# Nanobody design against a formylmethanofuran dehydrogenase subunit E domain

The target is a formylmethanofuran dehydrogenase subunit E domain-containing protein from unclassified Candidatus Omnitrophota.

Target sequence: MDKKELLKAGIRFHGHLGPYLVLGLLAGGIALKKLNCKKHFGVKVKVYGATEKPKSCLIDGLQLSTGATFGKGNILKVPAKKIKIAVSNTMNNKKLEVSLKAGLVERLSAAKTHRDSEELALDLYKSEPSVLFKLT

Starting nanobody, numbered sequentially: QVQLQESGGGLVQAGGSLRLSCAASGSTVSLYNMGWYRQAPGKEREFVAGIVRDYLEFYADSVKGRFTISRDNDTVYLQMNSLKPEDTAVYYCAALYSSNVENEGRIDYWGQGTQVTVSS

A model of the two together, with the target as the first chain:
């Protein structure tokens, strides 16, 4: 699915364009690529620190980009102070953690209006993942 | 506080082209996403095309490949090619704060409409 089509699917599913939706779309994409996971059934996801709005919108993006879903039981929420996304390749047990770079955290907290959030979402979606995420 | 004015409608033969324009004015126009809806006689109004900011274009399946939405600041366009009699309708410009441009219930402002008639 090309990048614009994935974003359209995100808006249709989520009902709104926001920065955390976009981060979930991007984080899942880079994690699957890095781990060489098969989408849907070859992946497990644990999402830390995203239990309340607006941060919880990350989960909608992750479900779409990874194919891990609450219905299948291969994505989970975990309470924590900071956002962290733990992704596992279920075929070979390789793991990756995705966290947000400090500059991104500042940009997210500075977005105060709906328009700011929508603009930020598009800017993030066009960004290189290395600008947004720390992989470990 | 957004006002929308459509233009470019008219009579055209099947296979022809028309370009609709929508001039948007008001103090907050730049905050709004834009779209086109249409209503044929006796039918419900339906989504045609929408654009989130100037980046992400949505199309109804019935018009994909024939219609192109575009935006230049406060003006939105609908280029309609390969027109069919079933495209005959009143075309409405729409503005919405939401990025969910395909949802008629989220439209905040409507234009007055412009008639497009496609003869066989």
């Amino acid at each position: 699915m090309d990048k614009k089509e994935l974003l359209k699917a995100g808006i249709r599913f989520h009902g709104h364009l926001g920065p955390y939706l976009v981060l979930g779309l991007l984080a899942g994409g880079i994690a699957l690529k890095k781990l060489n996971c098969k989408k849907h059934f070859g992946v497990k996801v644990k999402v830390y620190g995203a239990t309340e709005k607006p941060k919880s919108c990350l989960i909608d993006g992750l479900q779409l980009s990874t194919g891990a879903t609450f219905g299948k039981g291969n994505i989970l929420k975990v309470p924590a102070k900071k956002i962290k996304i733990a992704v596992s390749n279920t075929m070979n047990n390789k793991k990756l953690e995705v966290s947000l770079k400090a500059g991104l955290v500042e940009r997210l907290s500075a977005a105060k209006t709906h328009r700011d959030s929508e603009e930020l979402a598009l800017d993030l979606y066009k960004s290189e993942p290395s600008v947004l995420f720390k992989l470990t | 506080q957004v006002q929308l004015q459509e233009s470019g409608g008219g009579l055209v033969q099947a296979g022809g082209s028309l370009r609709l324009s929508c001039a948007a004015s008001g103090s907050t126009v730049s905050l709004y996403n834009m779209g086109w809806y249409r209503q044929a006689p006796g039918k419900e109004r339906e989504f045609v095309a929408g654009i989130v900011r100037d980046y992400l274009e949505f199309y109804a399946d019935s018009v994909k490949g024939r219609f192109t939405i575009s935006r230049d600041n406060d003006t939105v366009y609908l280029q309609m090619n390969s027109l069919k009699p079933e495209d005959t309708a009143v075309y409405y410009c729409a503005a919405l704060y939401s990025s969910n441009v395909e949802n008629e219930g989220r439209i905040d402002y409507w234009g007055q409409g412009t008639q497009v008639t496609v003869s066989s």

Every structure and outcome here is a computed prediction, untested by experiment.

## CDR2 and CDR3 against the target's helices and loop

In which direction do Y55E in CDR2 and S99R in CDR3 shift predicted affinity? Sharply downward. In the starting design, Y55 lies against the target's K4, L122 and K126, with a backbone hydrogen bond to K4, while S99 touches the target's loop residue L17 and hydrogen-bonds to its backbone. The variant has no reliable pose, so its contacts cannot show which swap is responsible.

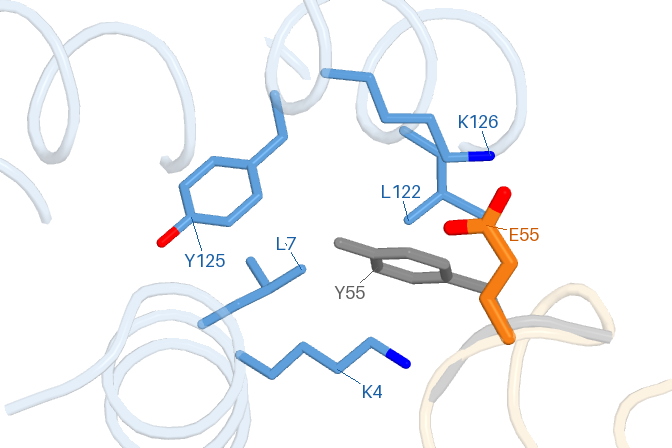
Y55E laid onto the earlier pose near target K4, L122 and K126, with the old side chain gray, the new one orange and target residues blue. These views use one predicted model apiece and draw its polar contacts as dashes; the text goes by what most predictions agree on, which may be fewer bonds.

Is predicted binding enhanced by L56Y with N100F? No, it is greatly diminished. L56 nestles against the target's helical K4, L7 and K8, while N100 in CDR3 only grazes target I11 and G15. With both rings installed, no convincing complex forms, perhaps because one or both lack room.

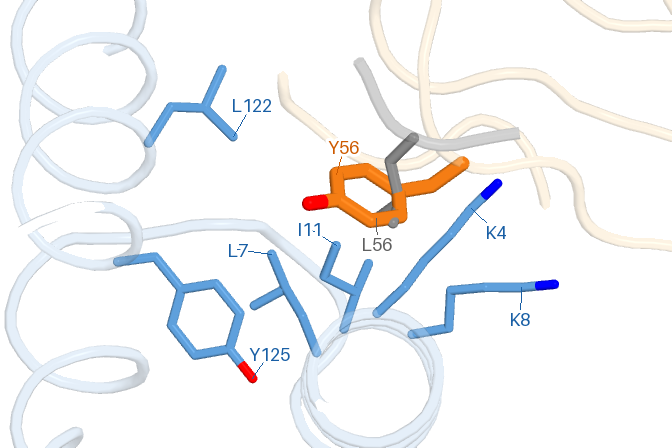
L56Y beside target K4, L7, K8 and I11.

Does S99R alone weaken or strengthen modelled binding? It weakens it severely. Serine's hydrogen bond to the target's L17 backbone gives way to an uncertain pose, suggesting that long, charged arginine suits this spot poorly. This swap could account for the first step's loss by itself.

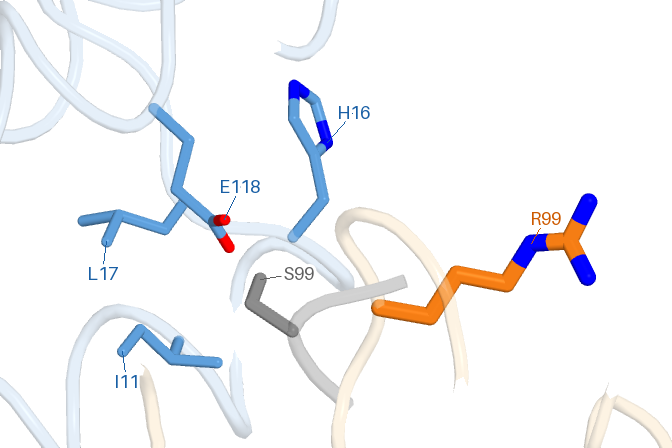
S99R near target H16, L17 and E118.

## CDR1 and the neighboring loops

Which way does L31S in CDR1 move predicted affinity? Upward, and the variant becomes the incumbent, the best design so far and the base for further swaps. Leucine rests on the target's R115, whereas serine hardly reaches it, and binder S99 loses its bond to the target's L17 backbone. These contacts do not explain the gain, though a small polar residue may be more comfortable at this edge.

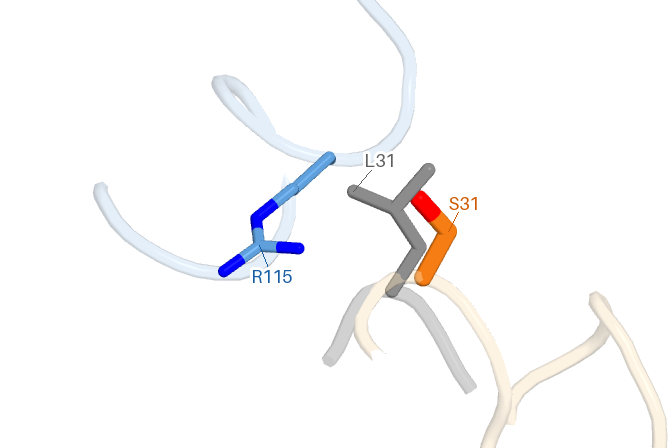
L31S beside target R115.

Do Y55I and L56Y enhance predicted binding? No, it falls steeply. The original CDR2 pair covers the target's K4, L7, K8, L122 and K126, and the new pair yields no dependable pose. L56Y has now appeared in two heavy losses, but never alone.

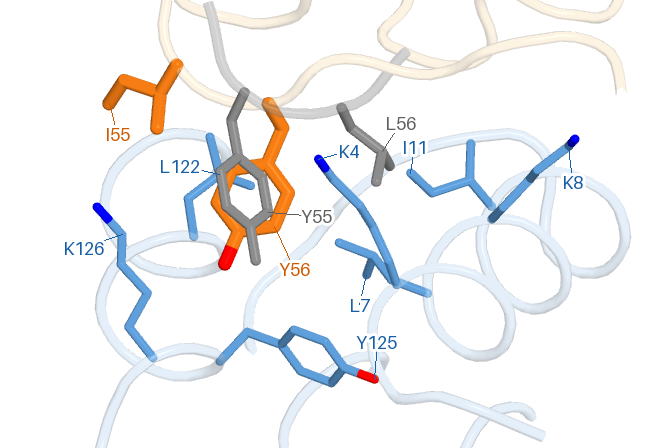
Y55I and L56Y near target K4, L7, K8, L122 and K126.

Does N33R in CDR1 weaken or strengthen computed binding? It weakens it greatly. Asparagine's hydrogen bond to the target's E118 becomes a salt bridge, which sounds attractive, but the nanobody shifts. Its Y32 gains contact with E118 and its Y97 a backbone bond to target R115, while F58, Y97 and S99 lose their packing on target R12, H114 and L17, respectively. The longer side chain seems to buy one charge pair at the expense of the wider fit.

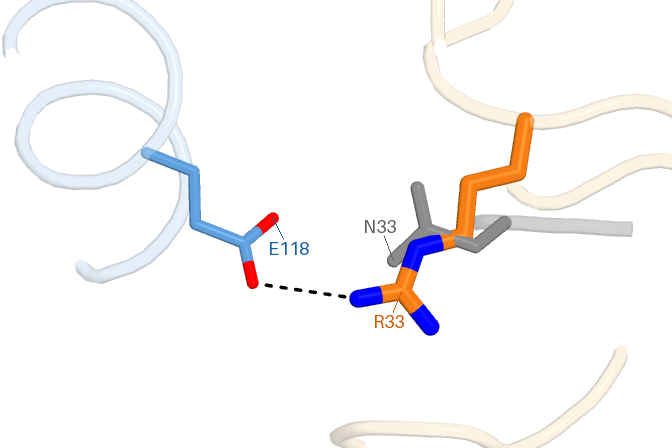
N33R beside target E118.

## CDR2 packing and CDR3 polar contacts

Where do L56G and S99G send predicted affinity? Far downward. In the incumbent, S99 touches the target's H16 and L17 and hydrogen-bonds to its E118. Glycines remove both that hydroxyl and the leucine lying on target K4, L7 and K8, and may loosen the loops. No reliable pose remains.

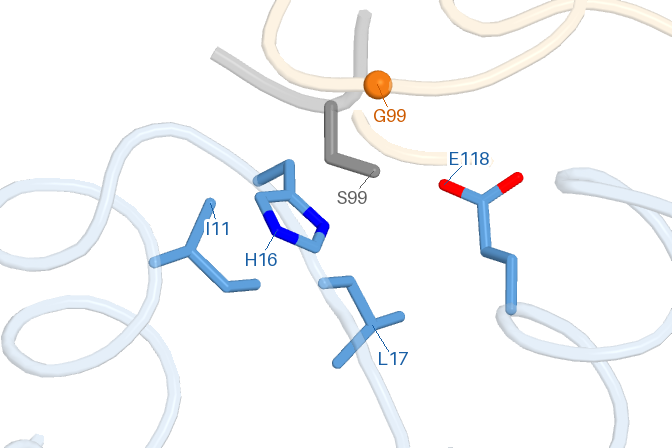
S99G near target H16, L17 and E118.

Is modelled binding enhanced by Y55I with S99L? No, it is much diminished, and the pose is uncertain. Isoleucine lacks the broad ring that spans target K4, L122 and K126, and leucine cannot make serine's hydrogen bond to target E118. Either loss could matter.

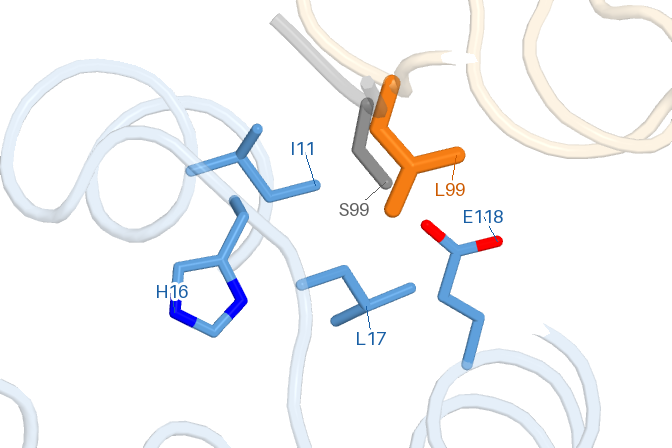
S99L near target H16, L17 and E118.

Does E102Q in CDR3 weaken or strengthen predicted binding? It weakens it drastically. E102 lies against the target's R12 and forms a salt bridge with it. Glutamine is nearly the same shape but neutral, and gives no trustworthy pose, so the negative charge is probably what counts.

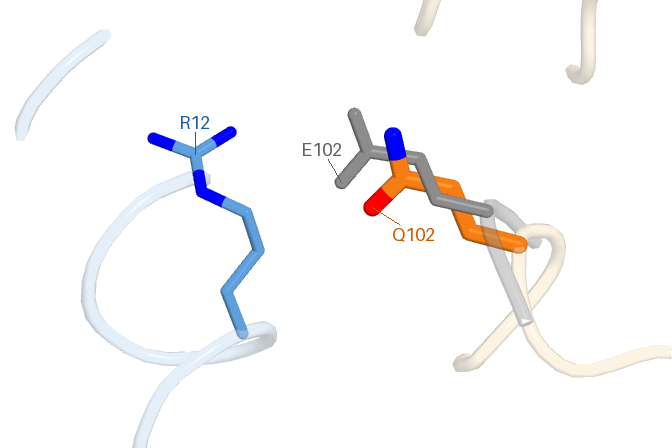
E102Q beside target R12.

In which direction do R53D and Y55S, both in CDR2, shift expected affinity? Steeply downward. R53 touches target R115 and L122 and pairs with E119, despite the nearby positive charge of R115. Aspartate keeps the L122 contact but faces E119 with a like charge, and S55 makes no lasting contact. Binder N100 gains packing on target G15, but E57 loses its salt bridge to target K4 and F58 leaves target R12. Repulsion and lost packing plausibly both contribute.

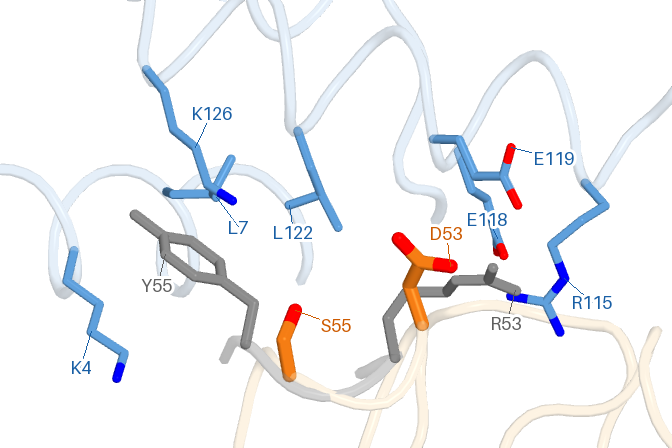
R53D and Y55S near target K4, R115, E119 and L122.

Do N33H and L56D enhance predicted binding? No, it drops heavily, with no credible pose. Histidine may disturb the hydrogen bond from position 33 to target E118. Aspartate might seem suited to target K4 and K8, but it cannot replace leucine's greasy contact with their carbon chains and with L7.

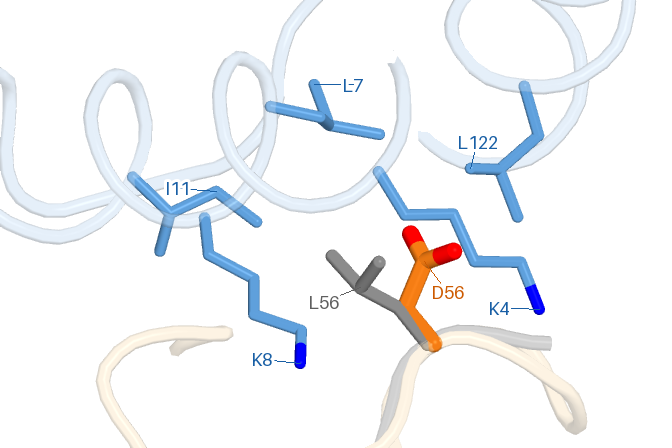
L56D laid onto the earlier pose near target K4, L7 and K8.

## Around the target's H114, R115 and L122

Do S30D in CDR1 and Y97R in CDR3 weaken or strengthen modelled binding? Neither; it holds about steady, and the incumbent stays. Position 30 trades a backbone hydrogen bond to target R115 for packing and a salt bridge. R97 keeps tyrosine's backbone bond to target H114 but loses the packing there. A gain and a loss may be cancelling.

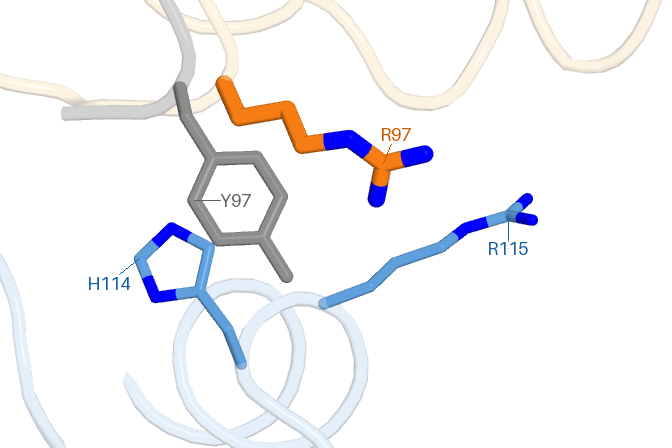
Y97R near target H114 and R115.

Which way does V52W in CDR2 move predicted affinity? Downward. Valine just brushes the target's L17, while tryptophan presses on both L17 and L122. However, binder S30, E57 and F58 lose their respective contacts with target R115, K4 and R12. The large ring appears to nudge the rest of the interface out of place.

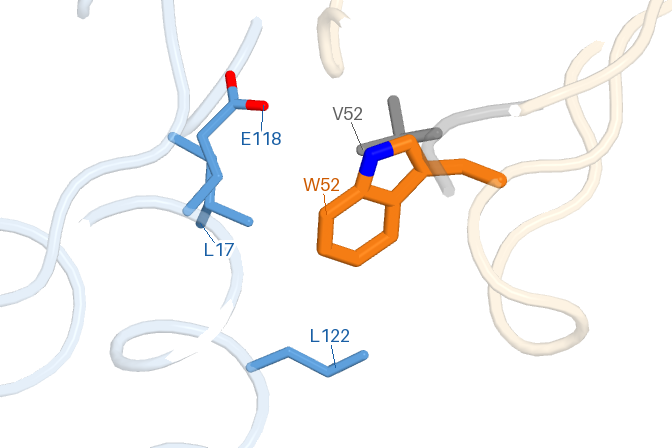
V52W near target L17, E118 and L122.

Is computed binding enhanced by Y55P with N100D? No, it is essentially unaltered, so neither swap is kept. Proline gives up tyrosine's contacts, and D100, like asparagine, only skims target I11 and G15. The same S30, E57 and F58 contacts vanish as in the previous step. In exchange, binder R53 reaches target E118, while S99 and R106 hydrogen-bond to the target's backbone at L17 and G15. These gains may compensate, and Y55 is evidently not indispensable.

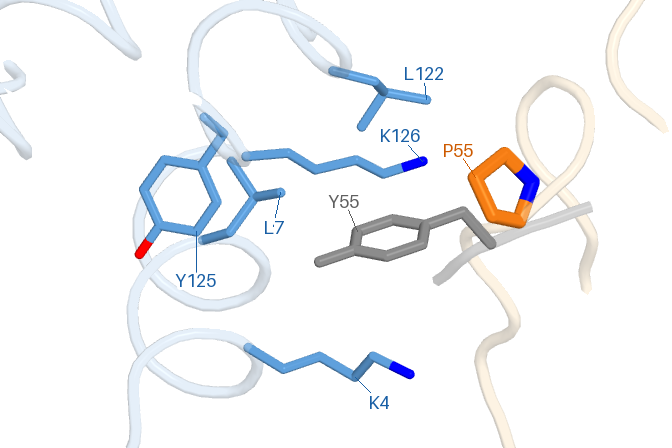
Y55P near target K4, L122 and K126.

## The loops around the target's I11 and G15

Do L56I and S99R weaken or strengthen predicted binding? They weaken it greatly. Isoleucine keeps leucine's contacts and adds target I11, but R99 touches only target H16, losing L17 and the bond to E118. Binder V52, R53 and Y55 gain some packing, while S30 and E57 lose their bonds to target R115 and K4. Given its effect alone, S99R is the likelier cause.

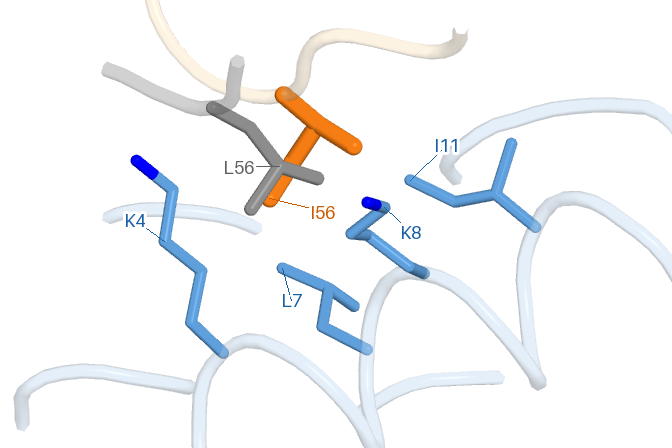
L56I beside target K4, L7, K8 and I11.

Where do S30R in CDR1 and S98G in CDR3 send expected affinity? Upward, making this the new incumbent. R30 loses serine's backbone bond to target R115 and scarcely touches it. Position 98 stays marginal, grazing target H114 and E118 instead of G15 and E118. The gains lie next door: binder S99 regains its bond to the target's L17 backbone, and N100 settles on target G15 and bonds to its backbone. Glycine may let CDR3 seat better, though neither swap is tried alone.

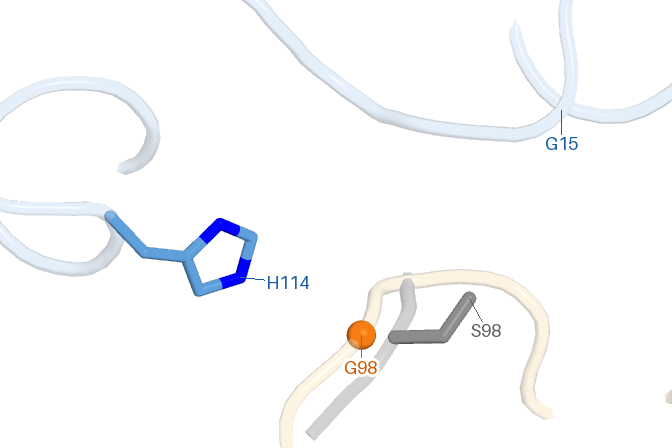
S98G near target G15 and H114.

Do L56M and F58L, both in CDR2, enhance modelled binding? No, it is sharply diminished. L56 and F58 together cover the target's K4, L7, K8 and R12, and their replacements give no reliable pose. Both new residues are hydrophobic, so shape probably matters as well as greasiness.

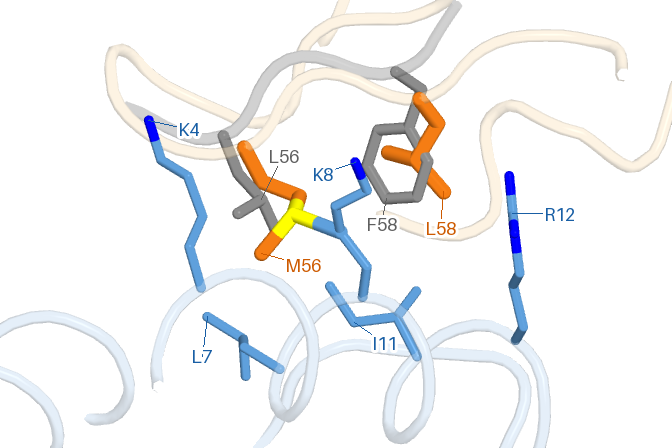
L56M and F58L near target K4, L7, K8 and R12.

## CDR1 and CDR3 beside the target's R115

Do Y32W in CDR1 and Y97D in CDR3 weaken or strengthen predicted binding? They strengthen it, and both are kept. Y32 has no stable contact, and tryptophan only brushes target R115. Position 97 exchanges its packing and backbone bond at target H114 for a salt bridge with R115. Binder Y55 also gains target L7, while N100 lets go of target G15. The new charge pair is a plausible cause, but its effect cannot be separated from tryptophan's.

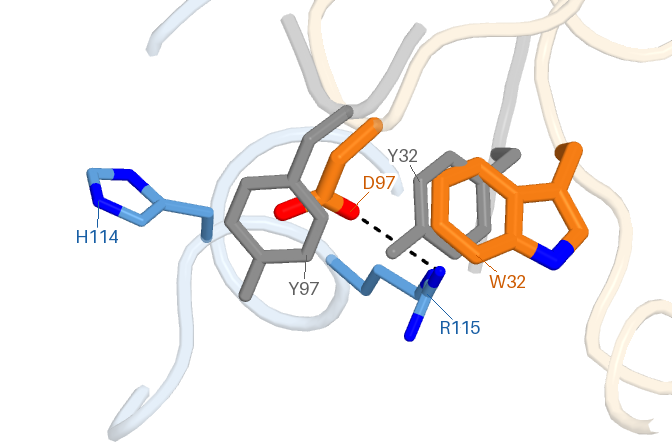
Y97D and Y32W near target H114 and R115.

## What the target favors

This last incumbent is the best design overall. It carries S30R, L31S, Y32W, Y97D and S98G, has a confidently modelled interface, and is predicted to bind far better than the start.

Final nanobody: QVQLQESGGGLVQAGGSLRLSCAASGSTVRSWNMGWYRQAPGKEREFVAGIVRDYLEFYADSVKGRFTISRDNDTVYLQMNSLKPEDTAVYYCAALDGSNVENEGRIDYWGQGTQVTVSS

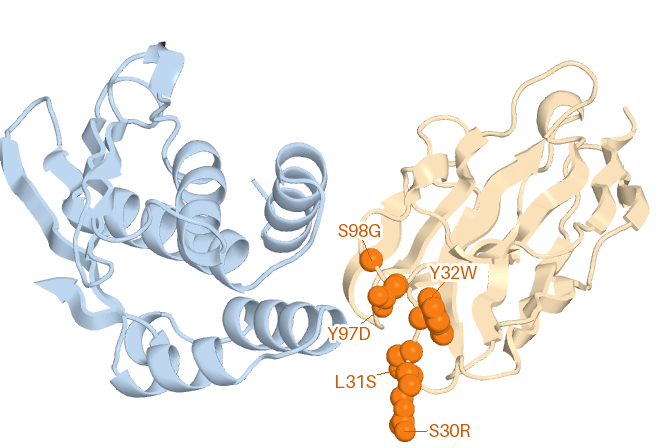
The final complex, with the target pale blue, the binder pale orange and side chains changed from the start as orange spheres.

The predictions favor a CDR2 that lays hydrophobic side chains along the target's K4, L7, K8 and R12. Binder L56 and F58 do this, although neither is swapped alone, and the more replaceable Y55 extends the contact to target L122 and K126. Complementary charges surround this patch: binder E102 meets target R12, E57 meets K4, D97 meets R115, and R53 meets E118. The evidence is clearest for an acid at 102.

Compact polar residues are favored at binder positions 33 and 99, where asparagine bonds to target E118 and serine to the L17 backbone, with binder R106 holding the G15 backbone nearby. Serine is preferred to leucine at 31, and glycine may help at 98. The predictions argue against arginine at 33 or 99, tryptophan at 52, neutralizing 102 and, less certainly, an acid at 53. An added contact appears to be worth little if it displaces those already holding the interface together.